Sequence changes in a minibinder against a bacterial transposon-transfer assisting protein

The target, a bacterial transposon-transfer assisting protein or possibly one domain of it, had this sequence: MMNFTQDERNMMMLYSPGTRSGLCEALTLMKEQLSEDESELFALADSVLRKVSAMDDAAFEKLNLYPD

The starting design was a 93-residue minibinder: SEEEEKAKLKRTFKIIISPINFIFKENLIDNFVDAIKQLLQSVVEKYKDDPVIKELLIELLKELFEFLKKFGDVFKELKEFVEKLIEELEKNS

The predicted pose of the binder on its target:
Amino acid sequence: MMNFTQDERNMMMLYSPGTRSGLCEALTLMKEQLSEDESELFALADSVLRKVSAMDDAAFEKLNLYPD
Amino acid sequence: SEEEEKAKLKRTFKIIISPINFIFKENLIDNFVDAIKQLLQSVVEKYKDDPVIKELLIELLKELFEFLKKFGDVFKELKEFVEKLIEELEKNS
Repeated sequence: MMNFTQDERNMMMLYSPGTRSGLCEALTLMKEQLSEDESELFALADSVLRKVSAMDDAAFEKLNLYPD
Repeated sequence: SEEEEKAKLKRTFKIIISPINFIFKENLIDNFVDAIKQLLQSVVEKYKDDPVIKELLIELLKELFEFLKKFGDVFKELKEFVEKLIEELEKNS
């Protein structure tokens, strides 16, 4: 079972086009745009990418990212 | 603690701001604006009655509004939504 922090869920909600592969692509492109002083966002994106890459598409589609 | 809540709020706004360049460059504006609005509304509902955190929230919303001006009319709907949130929070101050 994959656990996400609230910061991770917020990032996923804001970057996800609705698919696991789309989220991974969006976060990869976003990381390329981060400056050197944005290390917190870089680490957060890496954490999300690692966790999302470890799950399958069906598990990803069952995530409910909007209830806080 | 209050200091932890302030740090969480600042991080939330960094997370909100970071996709804006991405969604502008990729022309994905309609896909992401509704998600940003929902997150902002959730944050406002969480802190609207906390006068210390609300002061920081208003400041961060004003900074977001100024950032969105850089894109001209592209984020007009989001700018208007942010402005409405600021007005509601300041009315209850």

The site was mostly helical, with the target's M11, M13, L14, Y15, L29, L41 and L44 offering hydrophobic surface, D7 and E40 negative charge, and Y66 a ring on a loop. The binder laid I15, S18, P19 and F22 against it from helix 1, and F32, I36, Q38 and L39 from helix 2. Its R11 and K14 formed salt bridges with target D7 and E40, respectively. Every structure here, like every gain, loss or tie, was computed rather than measured. Each mutant was built on and compared with the best design so far, the incumbent.

1. F32Y added a hydroxyl to a helix 2 ring that rested on target Y15. In silico, affinity was on par with the incumbent's, and the change was dropped. The tyrosine lay against target L14 instead, apparently trading one hydrophobic contact for a comparable one.

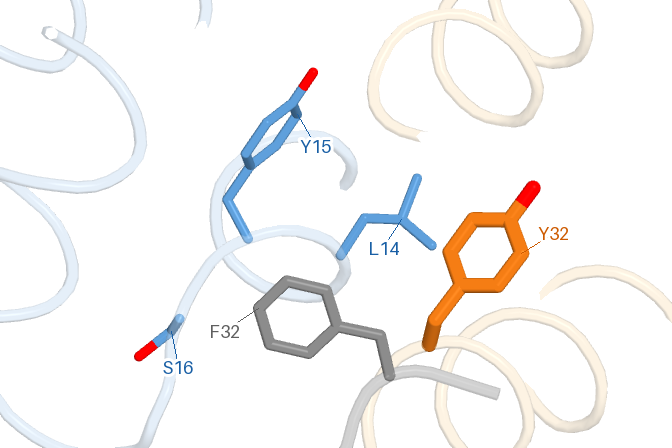
F32Y, with the old side chain in gray, the new one in orange, and target L14, Y15 and S16 in blue. Only one of the repeated predictions is pictured each time, with dashes for its possible hydrogen bonds; only those that persist from model to model count as bonds in the text.

2. F22Q put a polar amide in place of the helix 1 ring that lay against target Y15, A26 and L29. With this change, predicted affinity fell. The mutant could not be placed reliably on the target, but glutamine is plausibly a poor cover for such nonpolar surface.

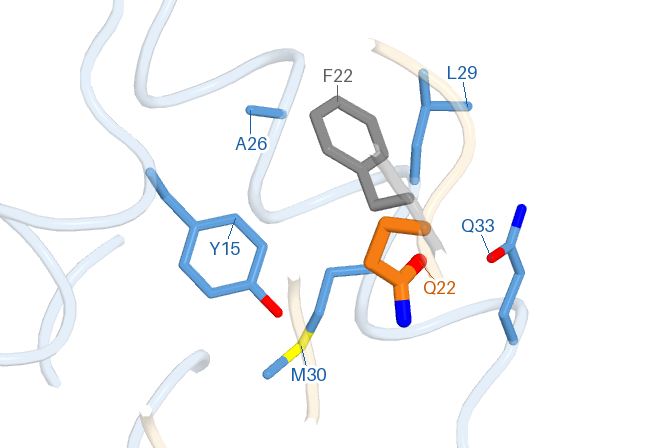
F22Q with target Y15, A26, L29, M30 and Q33.

3. A35D introduced a carboxylate on helix 2, where alanine had only grazed target M13, L14 and Y66. The mutant was predicted to bind about as tightly as the incumbent and was not kept. Aspartate touched M13 and Y66 and hydrogen-bonded to the latter, perhaps just repaying the cost of shedding water.

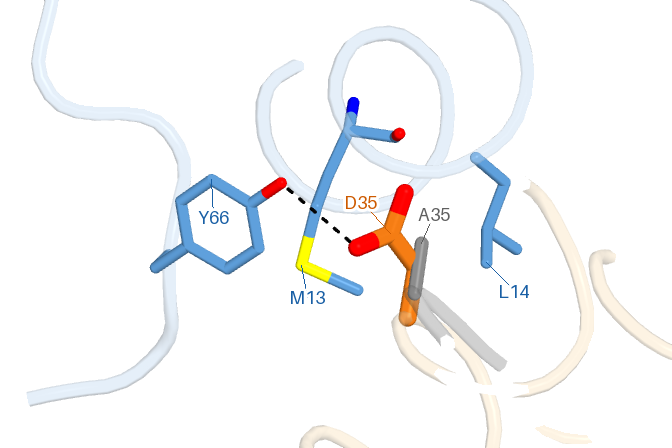
A35D with target M13, L14 and Y66.

4. K25N shortened and neutralized a helix 1 side chain that brushed target Q33. The computed effect on complex formation was negligible, and lysine stayed. Asparagine made no lasting contact, suggesting that the original one was worth little.

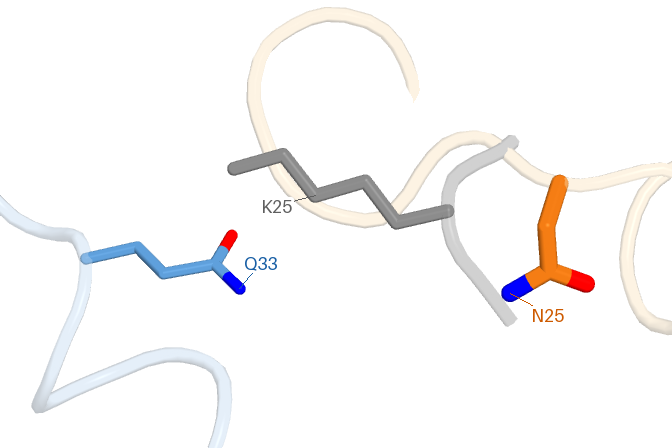
K25N with target Q33.

5. L39F enlarged a helix 2 residue nestled among target N10, M13 and L14. The change was predicted to be severely detrimental to binding. No trustworthy pose emerged, though I suspect the rigid ring did not fit a space that suited leucine.

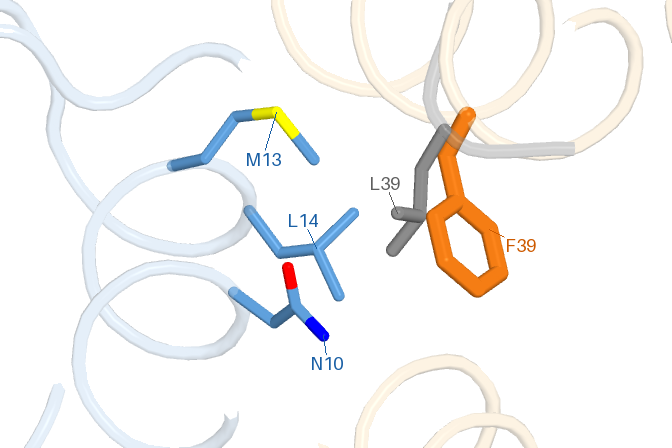
L39F with target N10, M13 and L14.

6. I15D placed an acid on helix 1, where isoleucine had touched target D7, N10, M11 and L44. It greatly weakened modelled binding. The mutant's pose was uncertain, but it probably both lost hydrophobic packing and brought a negative charge close to D7.

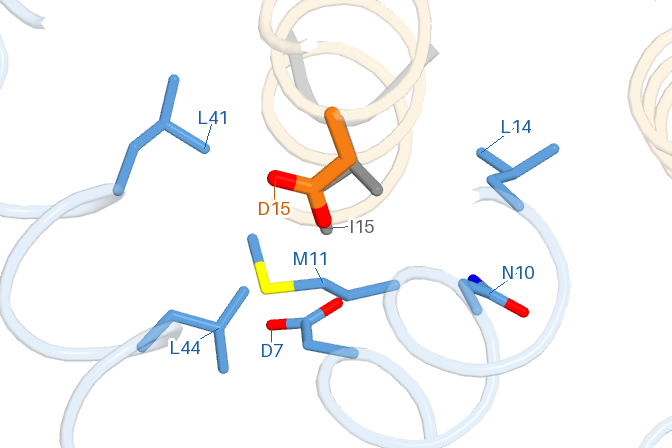
I15D laid onto the earlier design's pose, with target D7, N10, M11, L14, L41 and L44.

7. L39V shortened the leucine that met target N10, M13 and L14. In silico, affinity declined relative to the incumbent. There was no dependable pose to inspect, but losses with both a larger and a smaller hydrophobe suggested that shape mattered here.

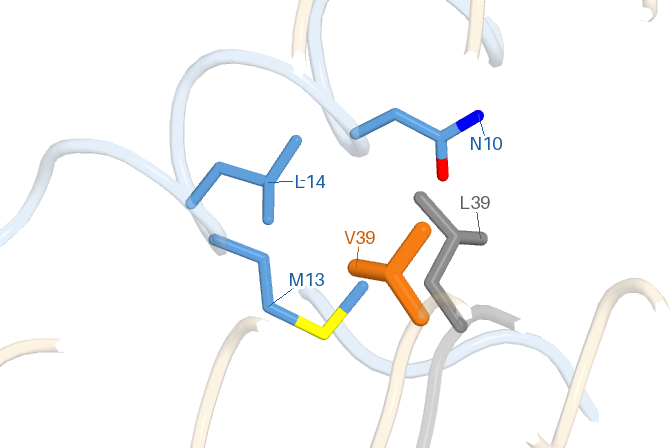
L39V with target N10, M13 and L14.

8. I23A trimmed a helix 1 residue that had no persistent contact with the target. Predicted affinity rose, and the mutant became the incumbent. Alanine made no such contact either, but binder E26, about a turn along, gained a hydrogen bond to target Q33. Removing bulk may have let the helix settle differently.

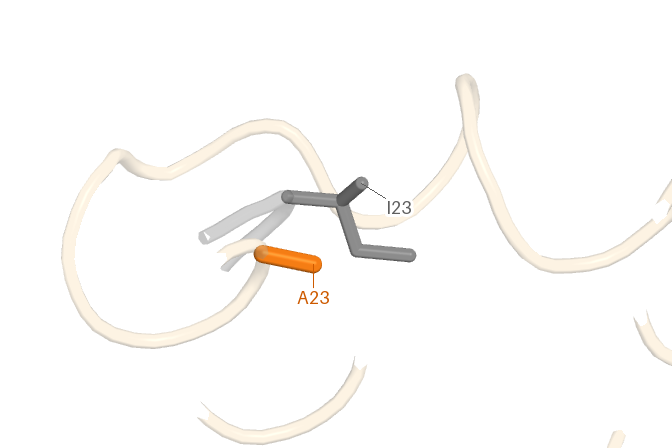
I23A, with no target residue near enough to draw.

9. S18F put a large ring on helix 1, where serine had touched target L41 and hydrogen-bonded to target Y15 through both side chain and backbone. The mutant was predicted to bind more loosely. Phenylalanine reached target M30, Q33, L34, E38 and L41, and binder R11 met target E40, but the bonds to Y15 were gone. The added surface apparently could not replace that close polar fit.

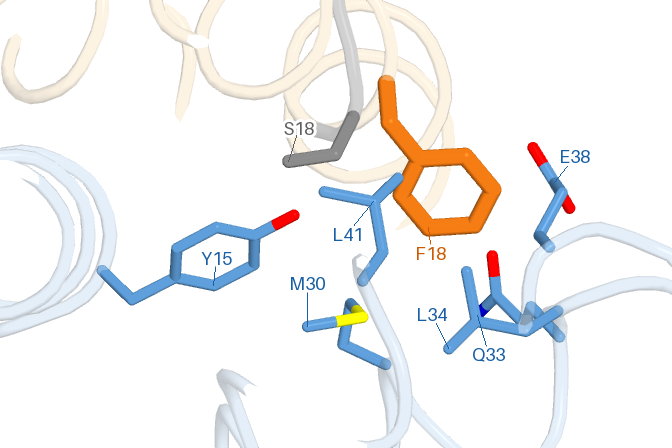
S18F with target Y15, M30, Q33, L34, E38 and L41.

10. F32H offered a smaller, more polar ring at a position that now touched both L14 and Y15 of the target. It made no appreciable difference to computed complex formation and was set aside. Histidine still met Y15 and hydrogen-bonded to the L14 backbone, which may have offset the lost packing.

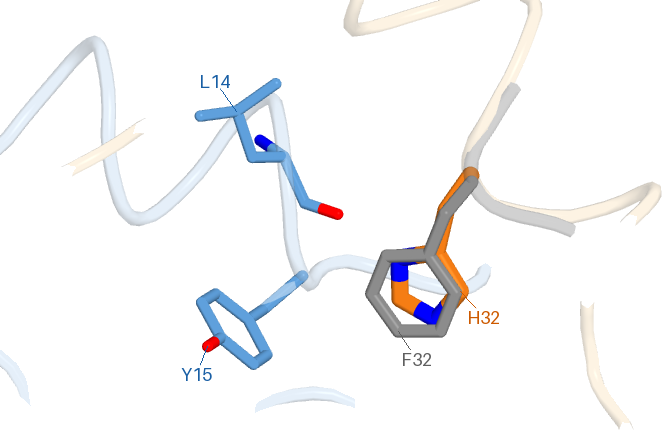
F32H with target L14 and Y15.

11. V74A trimmed a helix 4 residue with no sustained target contact. It was predicted to benefit binding and was carried forward with I23A. Alanine did not engage the target either, so the contacts leave the gain unexplained, although alanine's greater preference for helices might have helped the fold.

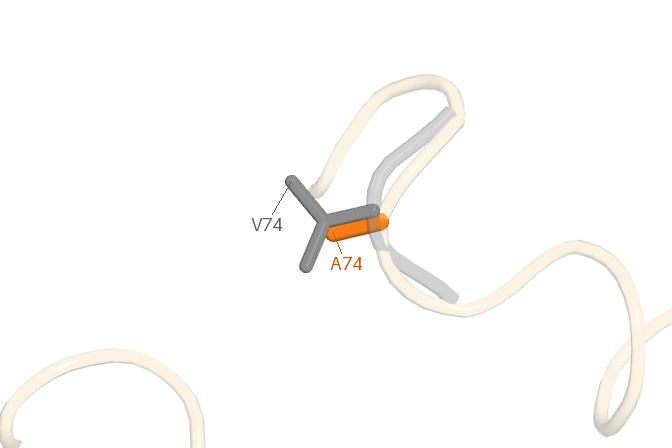
V74A, with no target residue near enough to draw.

12. V44A made the same substitution on helix 2, again at a residue without a steady hold on the target. It left modelled binding essentially as it was, and valine stayed. No contact appeared, and replacing valine with alanine was evidently no general recipe.

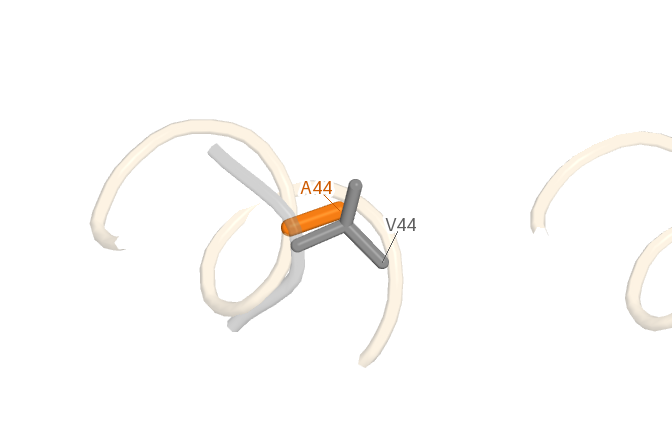
V44A, with no target residue near enough to draw.

13. P19R replaced a helix 1 proline that sat against target L14 and Y15. In silico, affinity improved, giving a new incumbent. Arginine kept both contacts and hydrogen-bonded to the L14 backbone, while its own backbone bonded to Y15. Binder R11, K14 and A35 gained packing against target D7, L41 and Y66, respectively, whereas binder F32 left L14 and Y15, and A35 left L14. Proline lacks an amide hydrogen and strains helices, so its removal may have mattered more than the choice of replacement.

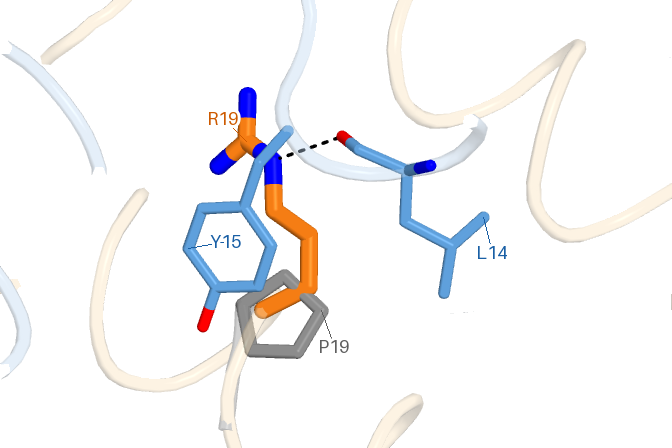
P19R with target L14 and Y15.

14. L39V was tried on this new background, where leucine still touched target N10, M13 and L14. Predicted affinity fell sharply. Valine reached only M13, and binder A35 lost target Y66, although binder R11 gained a salt bridge to target E40. The shorter side chain seemed unable to span the patch.

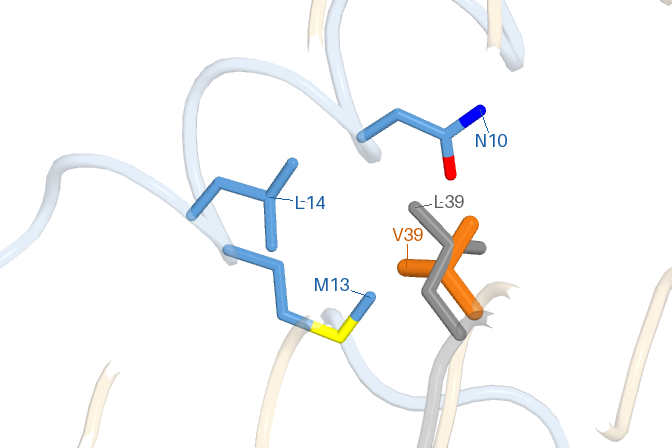
L39V beside target N10, M13 and L14.

15. A35P and Q38I together changed two helix 2 residues that leaned on target Y66. The computed consequence for complex formation was a gain, and both were kept. Proline only skimmed target M13, L14 and Y66, while isoleucine packed against target M13, Y66 and P67. That broader nonpolar contact is a plausible cause, but neither change was tested alone.

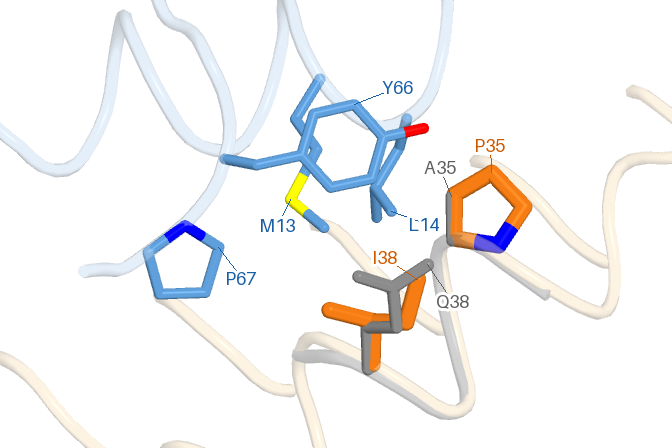
A35P and Q38I with target M13, L14, Y66 and P67.

16. E26Q removed the charge from a helix 1 residue that touched target L29 and hydrogen-bonded to target Q33. It was predicted to be neutral for binding, and glutamate stayed. Glutamine made only glancing contact with either, implying that the hydrogen bond contributed little and was unlikely to explain the I23A result by itself.

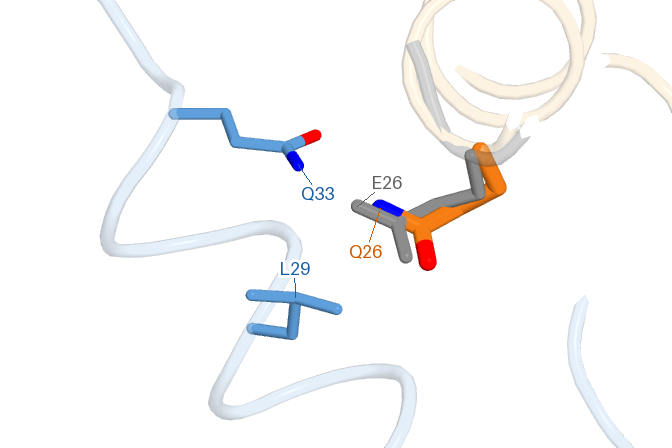
E26Q with target L29 and Q33.

17. F22L substituted a smaller hydrophobe for the ring now spanning target Y15, A26, L29, M30 and Q33. It weakened modelled binding. Leucine fell short of A26 and L29. Binder I15 also lost target D7, S18 lost target L41, and R19 lost its bond to the target's L14 backbone, while binder R11 gained a salt bridge to target E40. The ring's reach probably helped seat the whole helix.

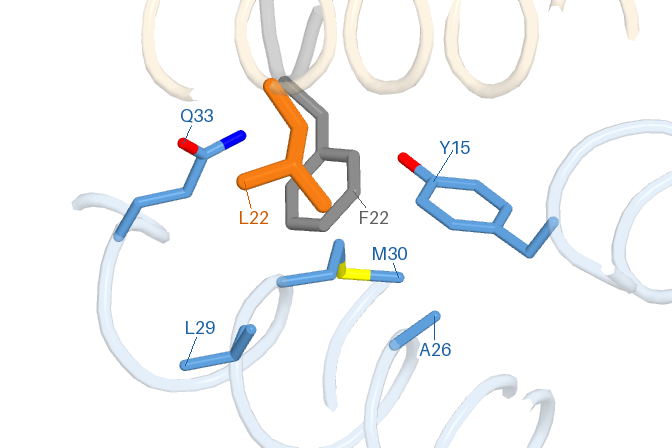
F22L with target Y15, A26, L29, M30 and Q33.

18. F22T and I36P replaced that same ring and a helix 2 isoleucine resting on target L14. The mutant was predicted to bind less tightly than the incumbent. Threonine retained only target Y15 and M30, while proline still met L14. Binder S18 lost target L41, and binder K25 and E26 lost their respective packing and hydrogen bond with target Q33. Losing the ring would fit the other F22 mutants, but proline may also have disturbed helix 2.

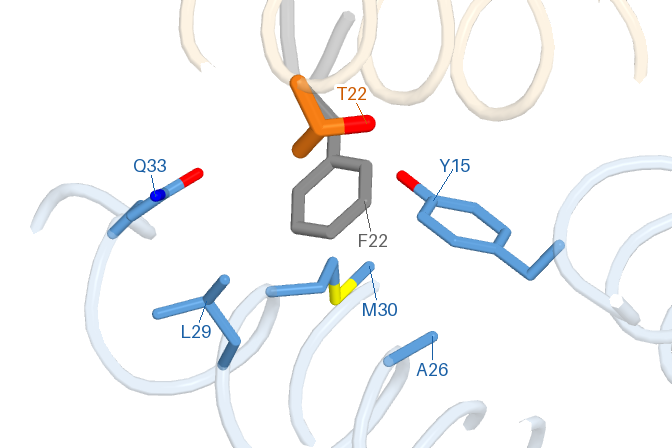
F22T with target Y15, A26, L29, M30 and Q33.

19. R19A and S42A truncated the arginine bonded to target L14 and Y15 and a helix 2 serine touching target P67. In silico, affinity roughly matched the incumbent's, and neither change was adopted. A42 still met P67, and A19 kept the packing and the backbone bond to Y15 but not the bond to L14. Binder F32 picked up L14 and Y15, and P35 picked up L14, while binder T12 and the S18 side chain lost hydrogen bonds to target N10 and Y15, respectively. This fitted the idea that removing P19 was what counted, though the paired changes could have masked each other.

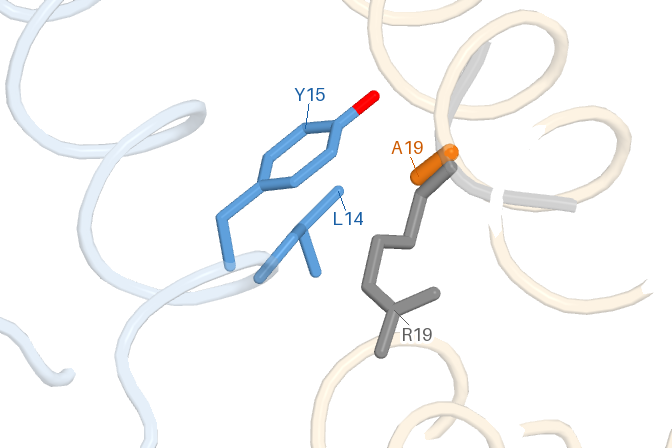
R19A with target L14 and Y15.

The best design was mutant 15, which carried P19R, I23A, A35P, Q38I and V74A and was predicted to bind far better than the start, with a confidently modelled interface: SEEEEKAKLKRTFKIIISRINFAFKENLIDNFVDPIKILLQSVVEKYKDDPVIKELLIELLKELFEFLKKFGDAFKELKEFVEKLIEELEKNS

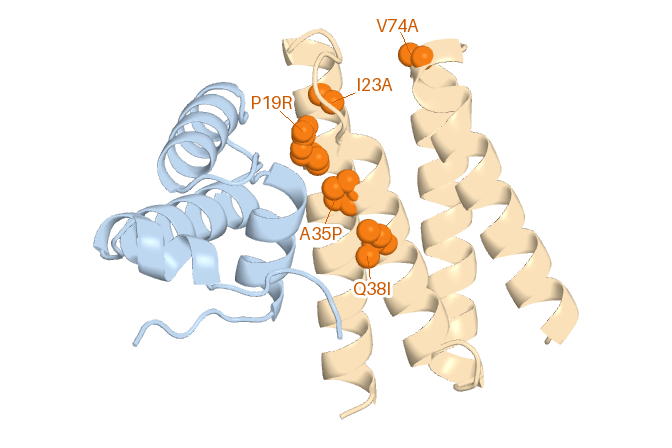
The final complex, with the target in pale blue, the binder in pale orange, and side chains that differ from the start as orange spheres.

For this target, the predictions favored a binder built around closely fitting hydrophobes: I15 against target M11 and L44, the full F22 ring across target Y15, A26, L29 and M30, and L39 against target N10, M13 and L14. Beside target Y15, they favored a small, hydrogen-bonding serine at binder position 18 and apparently a free backbone amide at 19. They also favored isoleucine at 38 against the target's Y66 and P67 loop, tested only with proline at 35, and alanines at 23 and 74, for reasons the contacts did not settle.

The changes to avoid, by these predictions, were an acid at binder position 15, a bulky ring at 18, a smaller or polar side chain at 22, and either phenylalanine or valine at 39. Polar substitutions at 25, 26, 32 and 35 were tolerated but brought no predicted gain, even when they added a hydrogen bond.